Our target was a GNAT superfamily N-acetyltransferase from Streptosporangiaceae, or possibly one domain of it. The site spanned a helix rich in charged residues, neighbouring strands and nearby loops.

Here is the target sequence: MKIRRATVEDAPLIADLNRHVHALHVANRPDLYRQDPPLQDLAAGYADRLGRDDAVAFVAELDDGDAVGYALAVIAHKDETTLFRRDSAIGLRQLAVDPRATRCGVATGLLDAVRDAGRAAGRRRFVTEVWDFNVEARAFYEAAGFVPMTHALEQPL

And here is the starting design, a 92-residue minibinder: SAEELLREVLKYIREGSNLEKALELLRELVEELGDDPEKLREALNKVERAFDGFVESKYDYIRIFGGSPKGVQKVERRFREVLRRYREEYLS

Folding the sequences together gives this model.
Amino acid sequence: MKIRRATVEDAPLIADLNRHVHALHVANRPDLYRQDPPLQDLAAGYADRLGRDDAVAFVAELDDGDAVGYALAVIAHKDETTLFRRDSAIGLRQLAVDPRATRCGVATGLLDAVRDAGRAAGRRRFVTEVWDFNVEARAFYEAAGFVPMTHALEQPL
Amino acid sequence: SAEELLREVLKYIREGSNLEKALELLRELVEELGDDPEKLREALNKVERAFDGFVESKYDYIRIFGGSPKGVQKVERRFREVLRRYREEYLS
Repeated sequence: MKIRRATVEDAPLIADLNRHVHALHVANRPDLYRQDPPLQDLAAGYADRLGRDDAVAFVAELDDGDAVGYALAVIAHKDETTLFRRDSAIGLRQLAVDPRATRCGVATGLLDAVRDAGRAAGRRRFVTEVWDFNVEARAFYEAAGFVPMTHALEQPL
Repeated sequence: SAEELLREVLKYIREGSNLEKALELLRELVEELGDDPEKLREALNKVERAFDGFVESKYDYIRIFGGSPKGVQKVERRFREVLRRYREEYLS
């Protein structure tokens, strides 16, 4: 397995891999996620995202060259303000793995690559969010050393 | 050229540090493509997608560090209104 830095040219590949995590989101929150978004529009959006200066992304490839996962992260800093100390973080925005490769250490390899990128950029914290319904991802992040930072709550009206 | 103008508009939107310049160049781009509705539609769609990415990045920042979304919301309303007016004027 090989983890490599993604470029804008990987946008179609990443858009295709996104469907694995998107399918989970649609299945659990069809009220929030559109079914079958056009692949061309997704790819165009990823191309714009990957072209931003704050974007860091990785693709995981099996030994045969088959791409089976990606991670998309942002490098960020905050200058001191009246209420807040200076801060810095790398934020993991998306992590998706082809279900056929879930036992190959792909998610861990991608997470490690993002963590290493954050360290290389001098970031103080590694931050991510996960849907409450995604029990497997929550367990994965807990095992990887993440702890709860905040809770987002909702109530039907 | 229209291609150079589009490239510069997208660059300023992606950098996010000079959205006024992006809006100035967008006006020039719309004037350049004003008699080619198909190319203008494509260009405005590309500009909107890049702006969506900029908005997403600002909300990422707020999720990471906290803060008020009001500044981002104001910029978003302004930019969406500009795009809406160009589409109505040239593509209706």

The binder met this site mainly through its third helix, with R14 reaching over from its first. Every structure and outcome I describe was a computer prediction, not a laboratory measurement. A script chose the replacements, always in the binder and always on the best design so far.

## Candidate 1: positions 53 and 63

In the G53->D/R63->H variant, predicted recognition of the target was far poorer. Binder G53 had only grazed target R49 and R52, while R63 had rested against target E129, near the like charge of target R93. No reliable pose emerged, so the contacts could not tell us which replacement hurt.

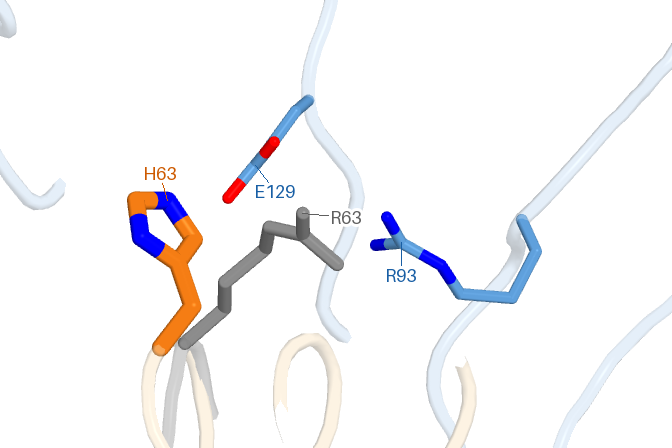
R63->H is laid onto the earlier pose near target R93 and E129, with the old side chain gray, the new one orange and target residues blue. Each close-up shows one of several predicted models, with close polar atoms joined by dashes; the description keeps to bonds found in a majority of the models.

## Candidate 2: positions 60 and 63

The binder bearing D60->Q/R63->E was predicted to fall far short of the starting design. Its D60 had formed salt bridges with target R49 and R93, which neutral glutamine cannot do. That may have mattered, but the variant's placement was too uncertain to say.

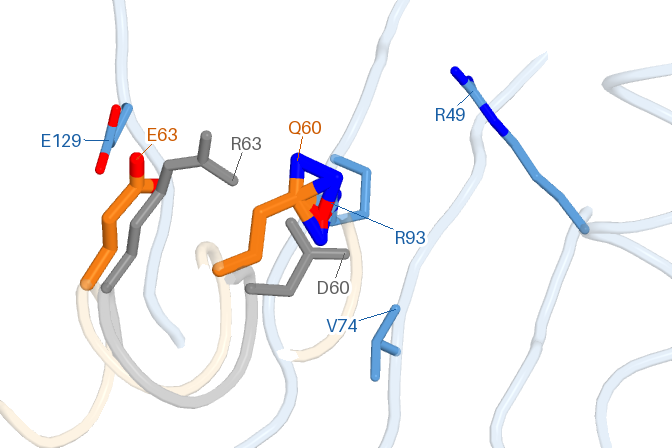
D60->Q and R63->E appear with target R49, V74, R93 and E129.

## Candidate 3: positions 64 and 65

Carrying I64->W/F65->K, the binder was expected to bind far worse than the start. I64 had touched target G91 and made a backbone hydrogen bond to target R125, while F65 had nestled among target A76, H77, K78, D87, S88 and A89. Extra bulk or charge plausibly spoiled that fit, though there was no dependable pose to check.

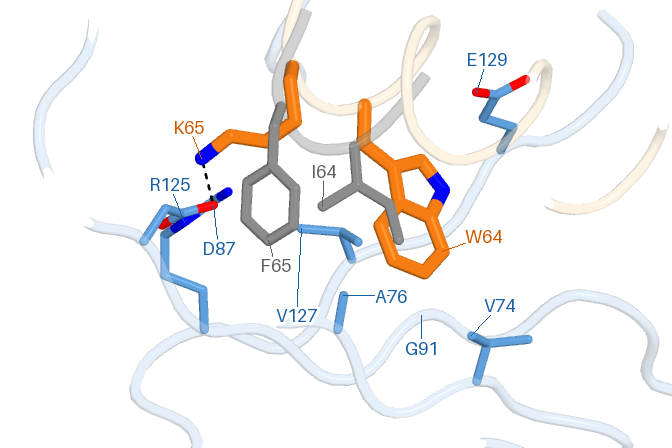
I64->W and F65->K are shown with target A76, D87, G91 and R125.

## Candidate 4: positions 14 and 60

For R14->D/D60->K, the computed result was a large loss of binding relative to the start. Both replacements reversed a paired charge: R14 had bridged to target D48, and D60 to target R49 and R93. Repulsion was a reasonable suspect, but the new arrangement remained unresolved.

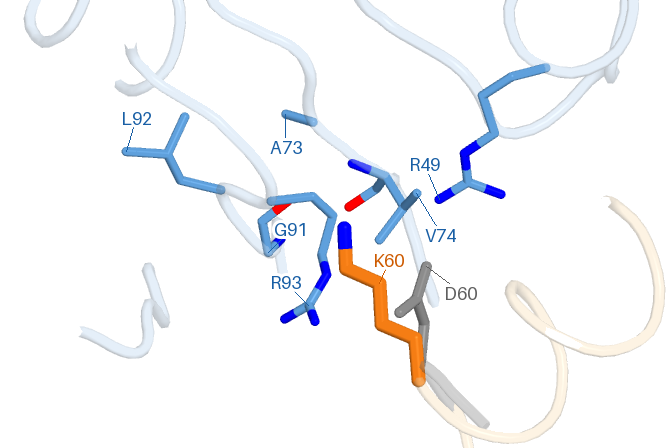
D60->K is laid onto the earlier pose near target R49, V74, G91 and R93.

## Candidate 5: positions 61 and 63

In the Y61->L/R63->K variant, predicted recognition was about unchanged. Y61 had leaned on target K78, whereas leucine merely brushed target A76. Lysine at 63 added a salt bridge to target E129 but stayed near positive target R93. Perhaps these changes offset each other; the starting design remained the best so far.

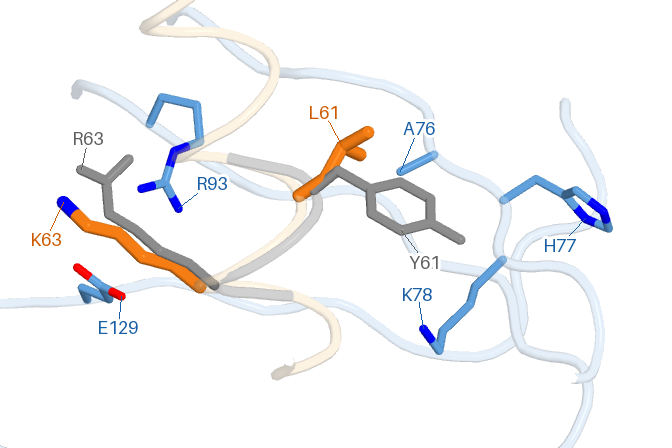
Y61->L and R63->K appear with target A76, K78, R93 and E129.

## Candidate 6: positions 53 and 60

The binder bearing G53->V/D60->F greatly outperformed the start in the prediction. Where glycine had hardly made contact, valine packed against target D48 and R49. Phenylalanine gave up aspartate's salt bridges and lay across target V74, G91 and R93. Elsewhere, binder R49 gained a salt bridge to target D48, and Y61 left target K78.

Arginine has a hydrocarbon stem, so this charged-looking surface may have rewarded nonpolar cover. Neither replacement was tested alone, and both were carried forward.

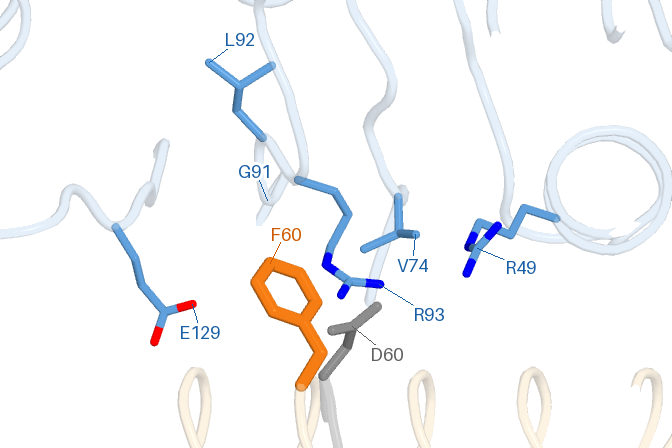
D60->F is shown with target R49, V74, G91 and R93.

## Candidate 7: positions 56 and 65

Carrying E56->F/F65->M, the binder was predicted to bind far worse than the new best design. E56 had made salt bridges with target R49 and R93, and F65 had filled the patch around target A76 and A89. No convincing pose was found; losing either the charge or the flat ring could have been responsible.

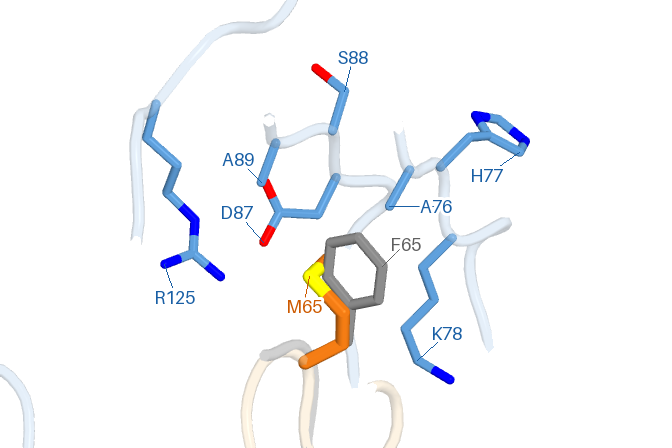
F65->M is laid onto the earlier pose among target A76, H77, K78, D87, S88 and A89.

## Candidate 8: positions 14 and 64

For R14->E/I64->T, modelled binding showed a large loss. Threonine kept the backbone hydrogen bond to target R125. Position 14 traded its salt bridge with target D48 for one with target R52, and binder R49 and V53 also lost touch with target D48. That wider retreat may have outweighed the new pairing.

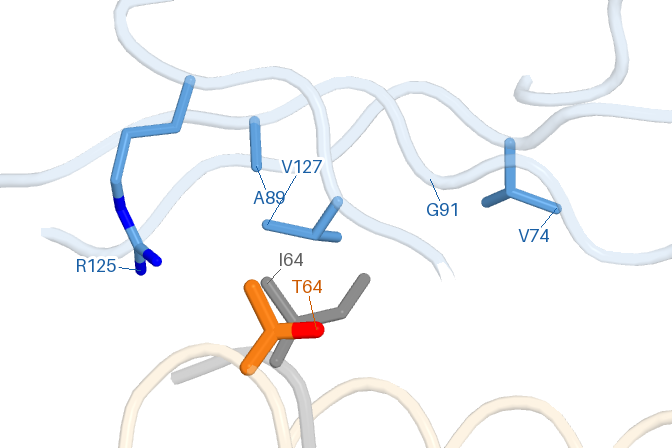
I64->T appears with target G91, R125 and V127.

## Candidate 9: positions 49 and 53

In the R49->Y/V53->H variant, computed recognition was far poorer. Binder R49 had contacted target A44, G45 and D48, with V53 against target D48 and R49. Rigid rings might have fitted badly so close to the target helix, but without a trustworthy pose that remained a guess.

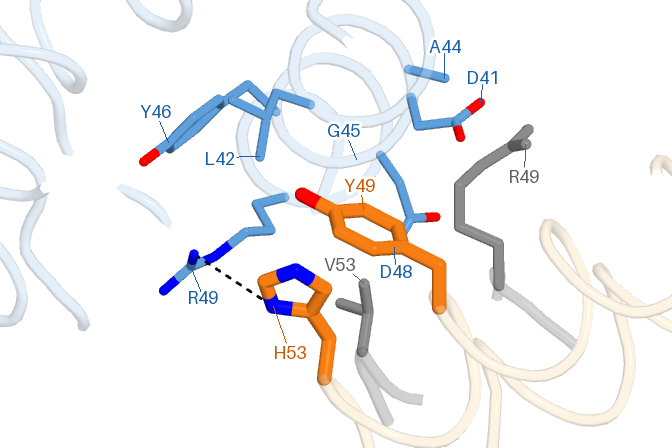
R49->Y and V53->H are shown with target A44, G45, D48 and R49.

## Candidate 10: positions 10 and 49

The binder bearing L10->K/R49->I was predicted to outperform the best design so far. L10 had lacked a stable contact, but lysine paired with target D48, taking over from binder R49. Isoleucine settled against target D41 and A44, and binder N45 gained a hydrogen bond to target D41. Dividing charge pairing and packing between positions may have helped, and both replacements were kept.

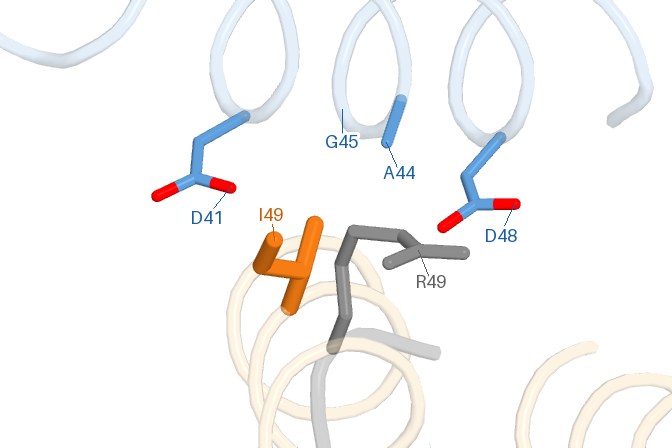
R49->I appears with target D41, A44, G45 and D48.

## Candidate 11: positions 45 and 60

Carrying N45->E/F60->Y, the binder was expected to bind far worse than the best design so far. Glutamate put a negative charge beside target D41, where asparagine had hydrogen bonded. Tyrosine still touched target G91 and R93 but lost target V74 and E129. Repulsion, an awkward hydroxyl or both could have explained the drop.

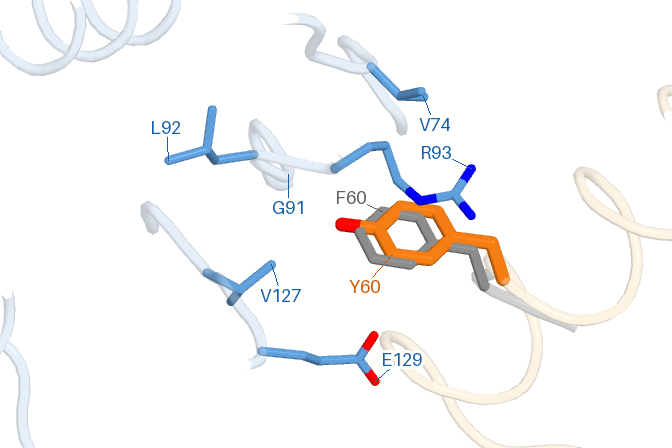
F60->Y is shown with target V74, G91, R93 and E129.

## Candidate 12: positions 50 and 61

For A50->S/Y61->E, the predicted result was a large loss of binding. A50 had just skimmed target D48, while Y61 by now hydrogen bonded to target D54 and rested on target A76. Glutamate may have been repelled by that aspartate, although the variant could not be placed reliably.

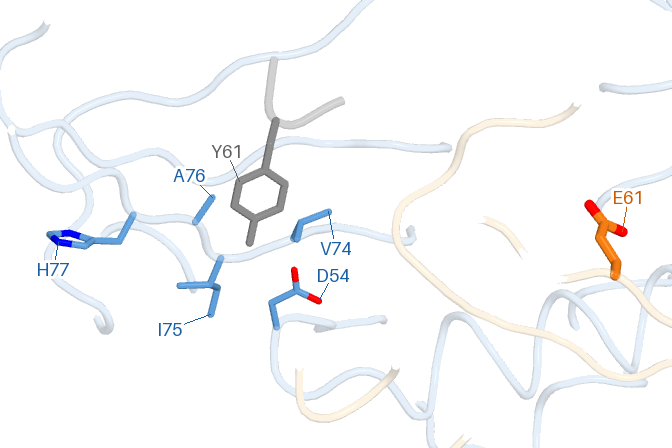
Y61->E is laid onto the earlier pose near target D54, V74 and A76.

## Candidate 13: positions 17 and 45

In the S17->D/N45->R variant, modelled recognition stayed about level. Loop position 17 made no lasting contact in either form. Arginine exchanged asparagine's hydrogen bond to target D41 for packing and a salt bridge, apparently an even trade, and neither replacement was kept.

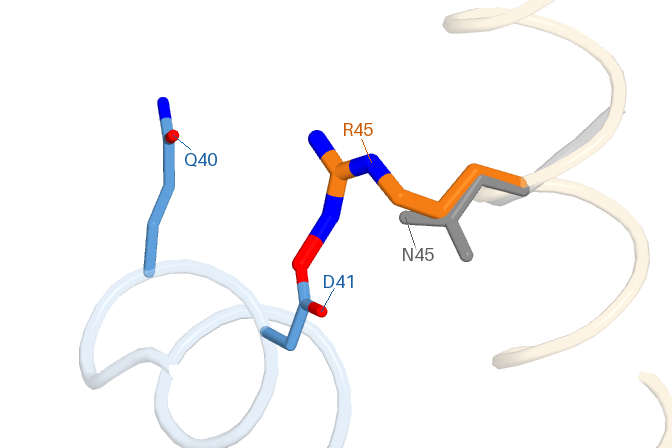
N45->R appears beside target Q40 and D41.

## Candidate 14: positions 46 and 58

The binder bearing K46->R/K58->E outperformed the best design so far in the calculation. Neither lysine had consistently touched the target. The longer arginine reached target A44, while E58 remained uninvolved. That small addition hardly explained the gain or settled which replacement earned it. Both went forward.

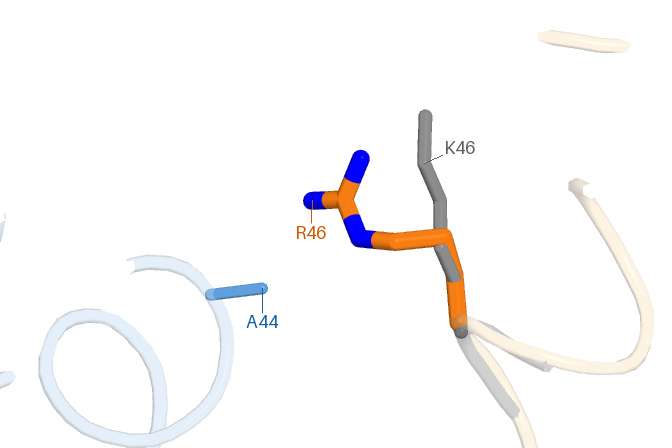
K46->R is shown beside target A44.

## Candidate 15: positions 46 and 60

Carrying R46->T/F60->D, the binder was predicted to bind far worse than the best design so far. Threonine no longer reached target A44. Aspartate recovered the salt bridges to target R49 and R93 but surrendered packing on target V74, G91 and E129. Target D48 also switched partners, from binder K10 to R14. The restored charge pairs apparently could not make up for the lost packing.

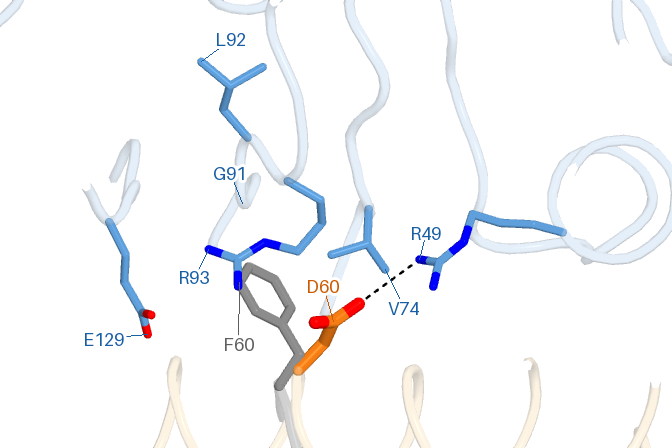
F60->D appears with target R49, V74, G91, R93 and E129.

## Candidate 16: positions 17 and 45

For S17->D/N45->R, now on the updated design, computed binding was roughly at parity with the best so far. Position 17 again had no steady partner, and arginine again replaced a hydrogen bond to target D41 with packing and a salt bridge. The pair was not adopted.

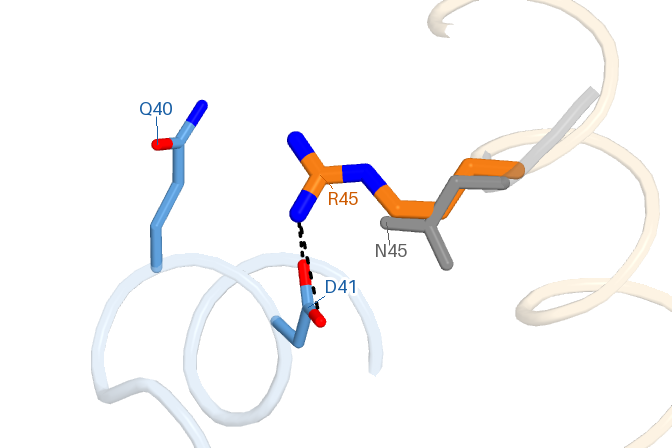
N45->R is shown with target Q40 and D41.

## What the target wanted

The best design overall was candidate 14, carrying L10->K/K46->R/R49->I/G53->V/K58->E/D60->F. It was predicted to bind far better than the start, with a confidently modelled interface.

Here is its sequence: SAEELLREVKKYIREGSNLEKALELLRELVEELGDDPEKLREALNRVEIAFDVFVESEYFYIRIFGGSPKGVQKVERRFREVLRRYREEYLS

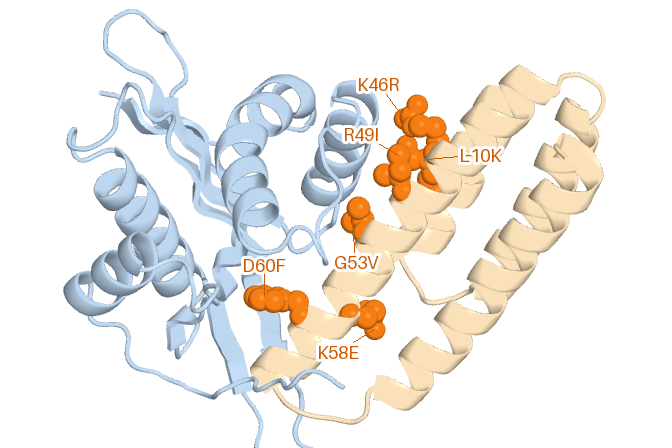
The final complex shows the target in pale blue and the binder in pale orange, with side chains that differ from the start as orange spheres.

So what should you take away? Replacements always came in pairs, so preferences at single positions remained inferences. Along the target helix, the predictions favored branched nonpolar side chains at binder 49 and 53, arginine at 46, and a positive charge within reach of target D48, finally supplied by K10. Asparagine or arginine at 45 suited target D41.

Over the strands, they favored phenylalanine at binder 60, covering target V74, G91 and R93, and at 65, around target A76 and A89. The best design also kept R14 against target R52, E56 paired with target R49, and I64 making its backbone hydrogen bond to target R125. Leucine at 61 with lysine at 63 was tolerated in the starting design.

The predictions disfavored pairs that put acids at binder 14, 45 or 61, near target aspartates, or rings at 49 and 53, or that displaced either phenylalanine. Overall, they favored close nonpolar packing flanked by complementary charges, and a new salt bridge was no guarantee of a gain.